User: The target is a flavodoxin from Planococcaceae: MLQVLILYTSSTGHTEEIADLLEKQLDSRMCKVTSENFEMGDMETRHLLQFDGILFGTYTYDDGDLPFETDIFCDTLRTVDLTGKVVGVFGSGDTAYEQFCSAVDLMKMEFTQQNAQVIQHSVKIDLSPDTQEDLQSIKKLADEFQQTTLNLISLKETGNV

The starting binder is a nanobody: QVQLQESGGGLVQAGGSLRLSCAASGTTFRIIYMGWYRQAPGKERELVAGITSRGRTKYADSVKSRFTISRDNAKNTVYLQMNSLKPEDTAVYYCAALVLRYDARKYWGQGTQVTVSS

Predicted complex (target, then binder):
């Protein structure tokens, strides 16, 4: 059974809505999902090593910078090696700003630097996930994440890493 | 080990101001976050304000616009300017720091009492 962490920070609840939809899209017969809203000072990044895959969610400030919680997480992430882990990134933003969901892109780069296998498709939602396109994007991330994580675990079980 | 020393607490009348300070000391360390928490009798400890090493701040809704957190990186010191104090702000105020060494670790100060009388 795949050990999956959905780890997110949310200001207005929009990122939490995406996290909930991602969890519902994952096959509960294949995935044991732990869903956590993280806050500063209570997050230990070595915790990530207990999971086969991580879905990471963040919102973006209007200036395109990382939010407070994500800024702290980024610094602590640099102490952990995510070799053999699959990561998918999602988040909410506001299309009124040129740097729509740039925190999502920044975190994909940060996870890549820590040797994670990062799912190329990311979920970037304008405010709430309320369109057919939003729901399809969420489904795509969940499906690709689950399959990639299953494939990687299968390789480890056969001695291929 | 890292030690956190709070100062600036005390008794103040409603509408008044206080400035809390928290200085971090110890061997070589990197502080990635500092913040203020408070705990009133019978309540859980809650975040009041936090500041990252890059200067990003966060405030509890109940103190937004009245409290300002700032940081002096050269002194490894964080300040909490508390204006327009209310009796509801009465609590023990704790400094916290998230310190990065081999792994990230959270340290707490001993706490300083803030009492706001009407």
């Amino acid at each position: 059974m795949l050990q999956v962490l959905i780890l997110y920070t949310s200001s207005t609840g929009h990122t939490e809505e995406i996290a909930d939809l991602l969890e519902k899209q994952l096959d509960s017969r294949m995935c044991k999902v732990t869903s956590e809203n993280f806050e500063m000072g209570d997050m230990e990044t070595r915790h990530l090593l207990q999971f086969d895959g991580i879905l990471f969610g963040t919102y973006t400030y209007d200036d395109g910078d990382l939010p407070f919680e994500t800024d702290i997480f980024c610094d602590t992430l640099r102490t952990v090696d995510l070799t053999g882990k699959v990561v998918g990134v999602f988040g909410s933003g506001d299309t009124a700003y040129e740097q729509f969901c740039s925190a999502v892109d920044l975190m994909k780069m940060e996870f890549t630097q820590q040797n994670a296998q990062v799912i190329q498709h990311s979920v970037k939602i304008d405010l709430s996930p309320d369109t057919q396109e939003d729901l399809q994007s969420i489904k795509k991330l969940a499906d690709e994440f689950q399959q990639t994580t299953l494939n990687l675990i299968s390789l480890k079980e056969t001695g291929n890493v | 080990q890292v030690q956190l020393q709070e100062s600036g607490g005390g008794l103040v009348q409603a509408g008044g101001s206080l400035r809390l300070s928290c200085a971090a000391s110890g061997t070589t360390f990197r502080i990635i976050y500092m913040g203020w928490y408070r705990q009133a009798p019978g309540k859980e400890r809650e975040l009041v304000a936090g500041i990252t090493s890059r200067g990003r701040t966060k405030y509890a809704d109940s103190v937004k616009s009245r409290f300002t957190i700032s940081r002096d990186n050269a002194k490894n010191t964080v300040y909490l300017q508390m204006n327009s104090l209310k009796p509801e702000d009465t609590a023990v105020y704790y400094c916290a720091a998230l310190v990065l060494r081999y792994d990230a670790r959270k340290y707490w100060g001993q706490g300083t009492q803030v009492t706001v009388s009407s």

Where does it sit?

Model: It covers an acidic helical stretch of the target, F68 to T79, and the loops around M40 and D63. Binder CDR1 and CDR2 meet the helix, while CDR3 reaches target G41, R46 and T79. Numbering is sequential along each chain, with no antibody scheme. All structures and binding effects here are computed from a model's assessment of the interface, and none is measured.

User: With the starting design as the reference, what does L100H in CDR3 do?

Model: It is predicted to be deleterious. Histidine rests against target T79 just as leucine does, while binder R54 trades its salt bridge with target D75 for one with D65. The contacts offer no clear cause.

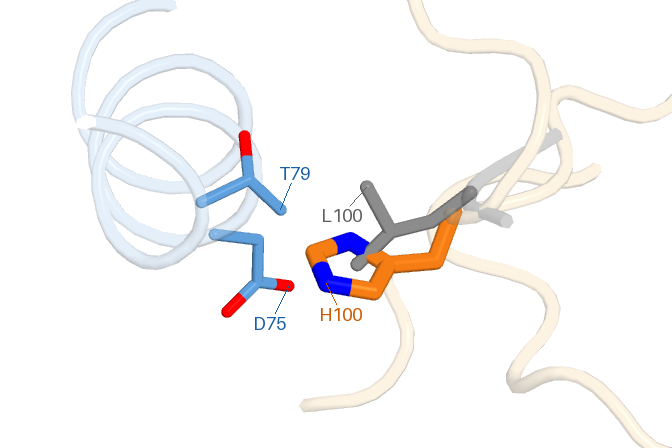
L100H beside target D75 and T79, with the old side chain gray, the new one orange and target residues blue. Only one of the repeated predictions is pictured each time, with dashes for its possible hydrogen bonds; a bond that most other predictions lack is treated as absent in the text.

User: What about K106Y, further along CDR3?

Model: The change is predicted to be neutral. Tyrosine keeps the contact with target G41 but gives up lysine's salt bridge to D42.

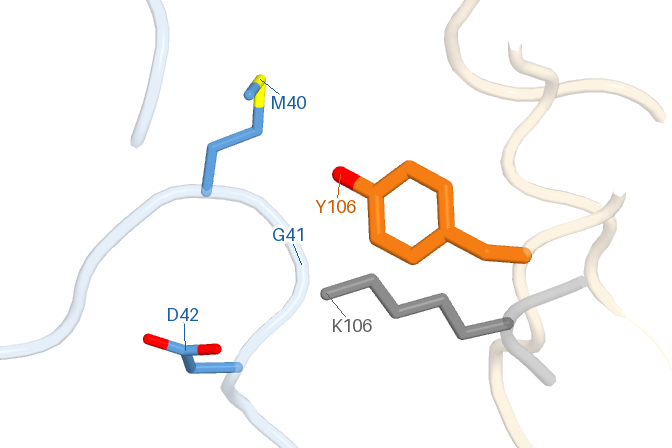
K106Y with target M40, G41 and D42.

User: And K106Q?

Model: Predicted binding again stays about level. Glutamine makes no lasting target contact, which suggests that the D42 salt bridge contributes little. The reference keeps its lysine.

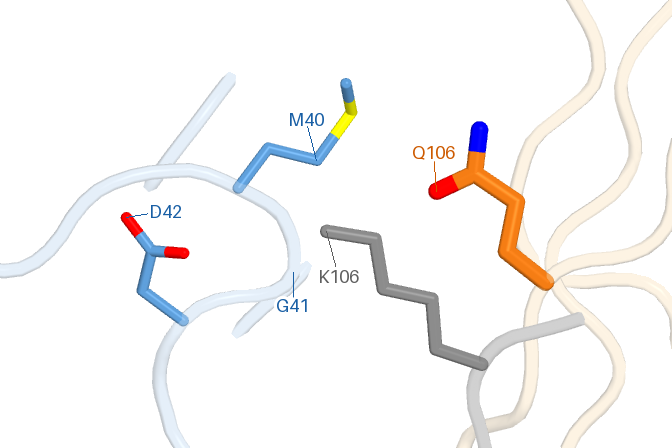
K106Q with target M40, G41 and D42.

User: How do R56Y, L100G and D103S fare together?

Model: This mutant is a far poorer predicted binder, with no reliable placement on the target. It removes the salt bridges from binder R56 to target D63 and D65 and from binder D103 to target R46, along with the leucine against T79. Any of these losses could matter.

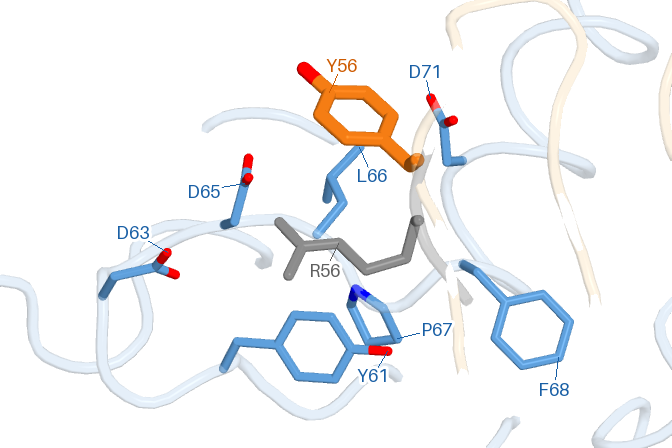
R56Y among target Y61, D63, D65 and F68.

User: What happens with I32L, R54K and Y102F?

Model: The set is predicted to be deleterious, though each change is conservative. In the reference, binder I32 touches target D75, R54 pairs with D71 and D75, and Y102 only grazes R46 and T79. Lysine may not reproduce arginine's reach across two carboxylates, but the mutant's position is too uncertain to tell.

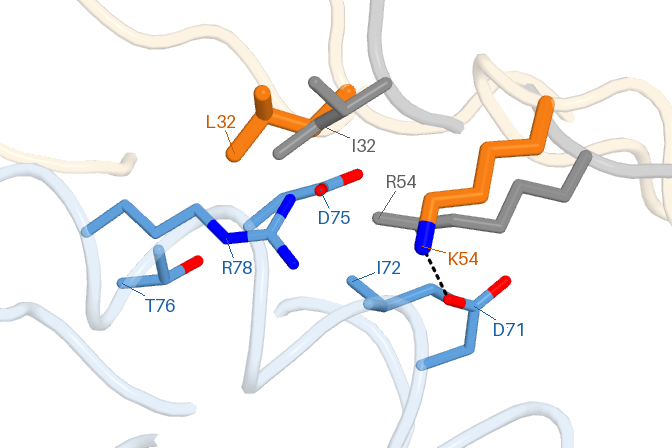
R54K and I32L near target D71, I72 and D75.

User: And R56E alone, in CDR2?

Model: It gives a poorer predicted binder. Arginine lies against target Y61 and F68 and pairs with D63 and D65. No dependable pose emerges for glutamate, but repulsion from those aspartates is a likely cause.

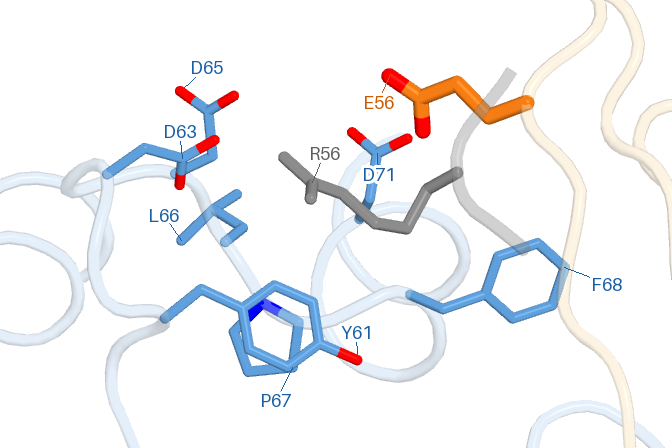
R56E near target Y61, D63, D65 and F68.

User: What of I32M, S53Y and R54K?

Model: Together they are predicted to be deleterious, so the starting design remains the reference. All three original residues meet target D75, binder S53 only faintly. Tyrosine might crowd that spot, or lysine might weaken the salt bridges, but the modelled complex is too doubtful to say.

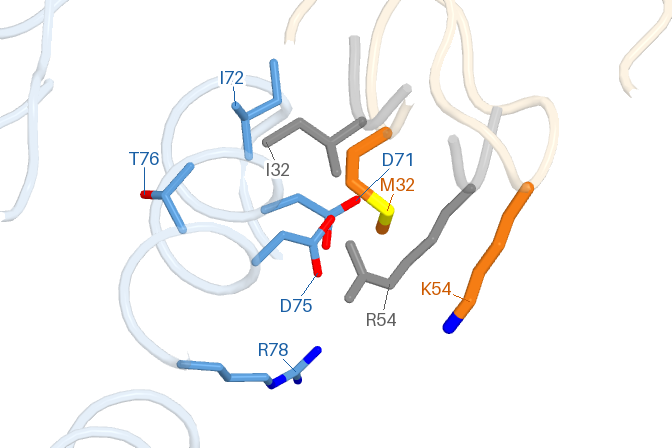
R54K and I32M near target D71, I72 and D75.

User: What does Y33A do in CDR1?

Model: It is predicted to be strongly beneficial, and this mutant becomes the reference. Tyrosine lies across target M40, F68 and I72, whereas alanine touches only I72. Elsewhere, binder Y102 gains a backbone hydrogen bond with target T79 and D103 meets E44, though R56 loses its bridge to D65. The ring may have been too bulky for this hydrophobic patch, keeping CDR3 from settling.

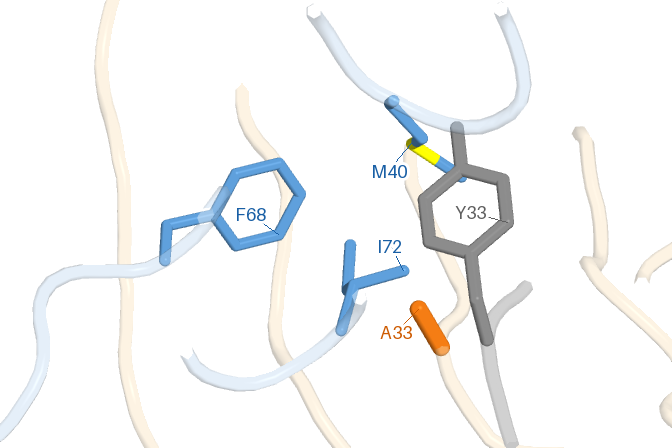
Y33A facing target M40, F68 and I72.

User: And Y102D in CDR3 on that background?

Model: The result is a far better predicted binder and the new reference. Tyrosine's packing and hydrogen bond with target R46, and its bond with T79, give way to a backbone hydrogen bond with T45. Binder A33 and framework Y37 now reach target M40, while L100 leaves T76 and T79 and R56 loses its D63 bridge. Aspartate forms no salt bridge, so the gain may come from removing the ring and reseating the loop.

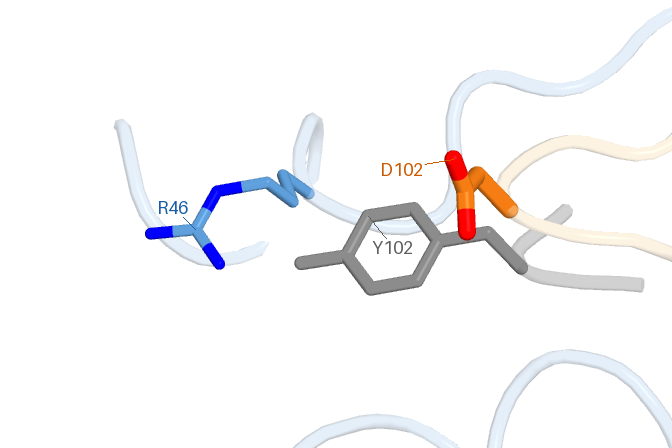
Y102D beside target R46.

User: What about F29G, D102G and K106L together?

Model: They are predicted to be beneficial, and all three enter the reference. Binder position 29 has no stable target contact either way, and glycine 102 keeps the backbone bond with target T45. Leucine 106 replaces lysine's hydrogen bond to the target M40 backbone with packing against M40 and G41, keeping a backbone bond with D42. Binder R56 also regains target Y61 and D63, while Y37 releases M40. Nonpolar packing plausibly helps, but no single change can be credited.

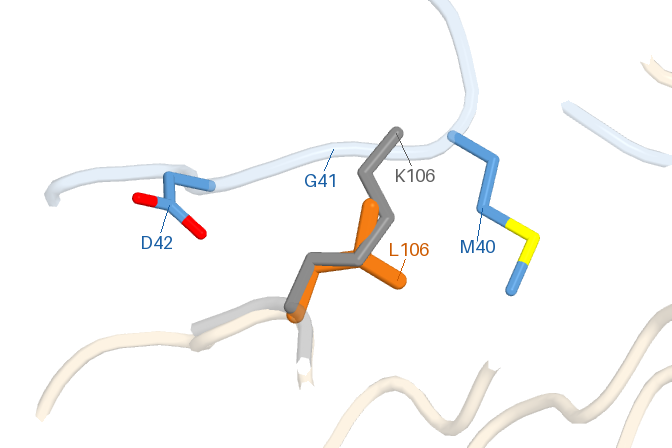
K106L with target M40, G41 and D42.

User: How do R30P, T52E and R105W fare?

Model: This combination is predicted to be severely deleterious, and no trustworthy pose results. In the reference, binder R30 pairs with target D75, R105 merely brushes D42, and T52 nestles among F68, D71 and I72, hydrogen bonding to D71. Glutamate there would put extra bulk and negative charge beside an aspartate, though proline's loss of the salt bridge may also count.

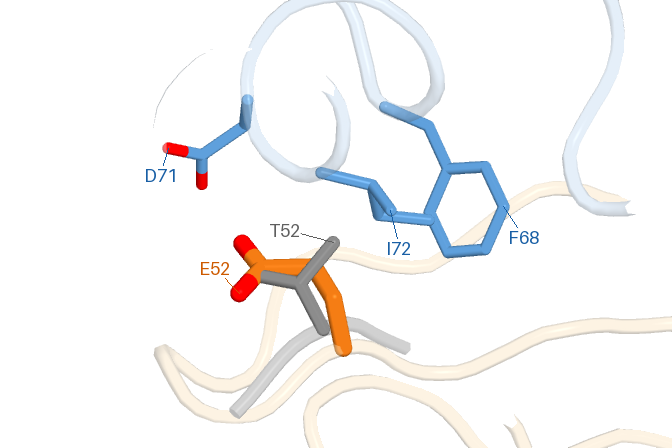
T52E among target F68, D71 and I72.

User: And G102Q?

Model: It is predicted to be neutral, so glycine stays. The backbone bond with target T45 persists, as it does with aspartate, suggesting that the main chain does the work here.

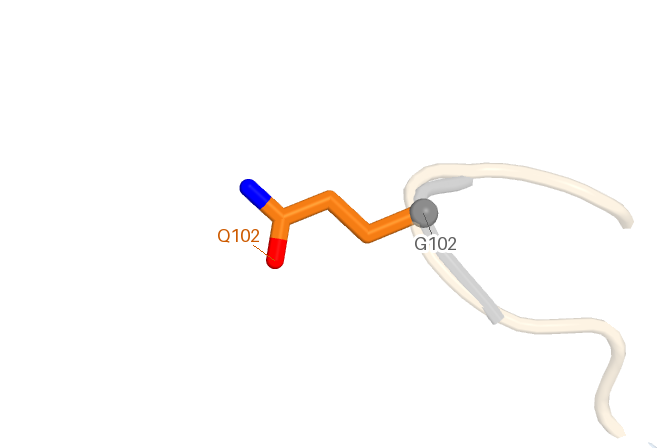
G102Q, with no target residue near enough to be drawn.

User: What happens with K58W, G102S and A104L?

Model: They make a much poorer predicted binder. Tryptophan touches target M40 and F68 but forfeits lysine's salt bridge to E69. Leucine 104 meets target T76 in place of alanine's backbone pairing with M43, and serine's backbone bond goes to R46 instead of T45. Both the lost charge pair and a shifted CDR3 could contribute.

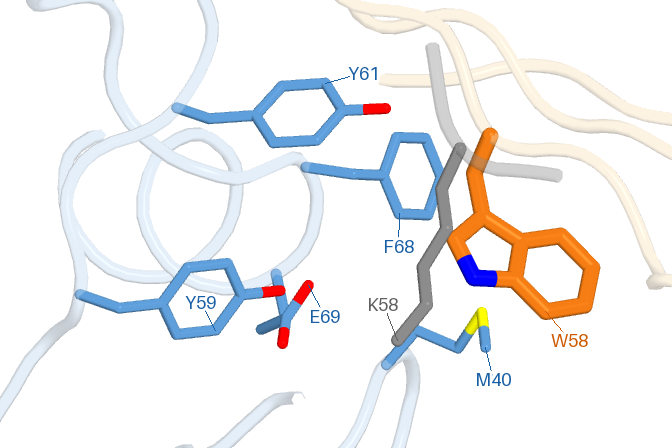
K58W near target M40, F68 and E69.

User: And R56Y, D103E and R105Y?

Model: These are predicted to be strongly deleterious. Tyrosine 56 lies against target D65 and D71 but lacks arginine's D63 salt bridge, Y61 contact and hydrogen bond to the L66 backbone. Glutamate 103 gains a bridge to target R46 but drops the bond to the T45 backbone, and tyrosine 105 finds no lasting partner. Losing R56 is a plausible cause, given R56E, but is not isolated here.

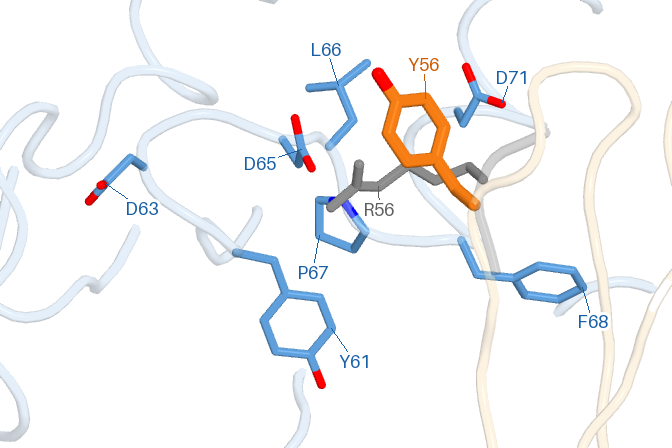
R56Y among target Y61, D63, D65, L66 and D71.

User: What does A104L do by itself?

Model: On its own it yields a far poorer predicted binder. Leucine touches target M43 and T76, but the backbone-to-backbone bond with M43 disappears. Binder G102 also loses target T45, D103 loses E44, and A33 loses M40. The larger side chain seems to pry CDR3 off the target loop, which could account for much of the decline in the earlier mutant containing it.

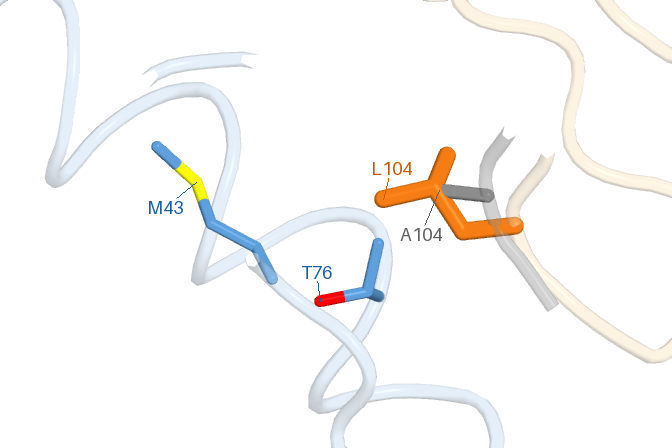
A104L with target M43 and T76.

User: What about T57N in CDR2?

Model: Predicted binding is essentially unchanged, and threonine stays. Both residues make a backbone hydrogen bond with target Y61, which presumably depends little on the side chain.

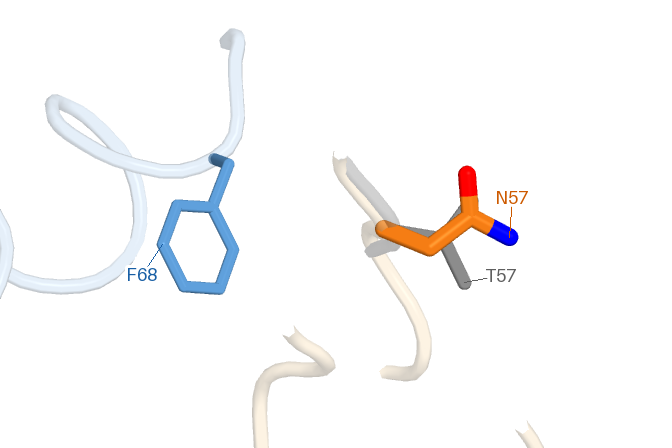
T57N near target F68.

User: And I32L, A33I and K58Y?

Model: The trio is predicted to be highly deleterious, leaving the binder without a credible placement. It alters the residue against target D75, adds bulk where alanine fits against M40 and I72, and removes the charge that pairs with E69. The last two echo earlier mutants, but their shares cannot be separated.

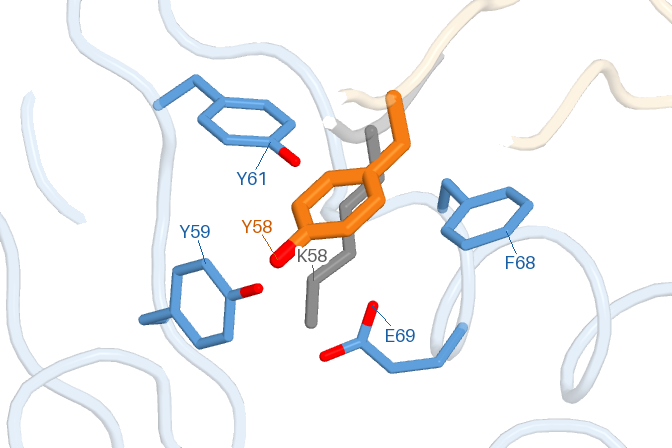
K58Y near target Y59, Y61, F68 and E69.

User: Which design comes out best overall?

Model: The one carrying F29G, Y33A, Y102G and K106L, a far better predicted binder than the start, with a confidently modelled interface.

Its sequence is: QVQLQESGGGLVQAGGSLRLSCAASGTTGRIIAMGWYRQAPGKERELVAGITSRGRTKYADSVKSRFTISRDNAKNTVYLQMNSLKPEDTAVYYCAALVLRGDARLYWGQGTQVTVSS

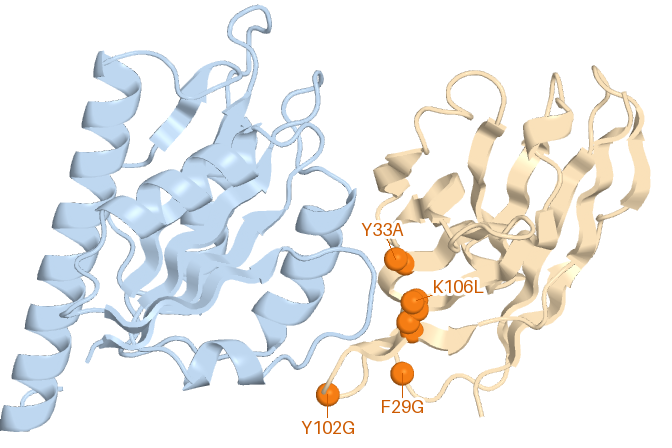
The whole final complex, with the target pale blue, the binder pale orange and side chains that differ from the start as orange spheres.

User: What does this target want from a binder?

Model: The predictions favor positive side chains facing its acidic surface: binder R30, R54, R56 and K58 pair with target D75, D71, D63 and E69, respectively, although only R56 is examined alone. On the hydrophobic patch of target M40, F68 and I72, they favor a small residue at binder position 33, with compact T52 and nonpolar L98 and L106 around it. Leucine is preferred to histidine at 100.

They also favor a CDR3 lying closely along target D42 to T45, held by backbone hydrogen bonds. That means keeping alanine at binder position 104, while 102 accepts glycine, glutamine or aspartate. They argue against bulk at 33 or 104, tyrosine at 102 and negative charge at 56. Less certainly, because these come only in combinations, they disfavor glutamate at 52 and aromatic rings in place of R56 or K58.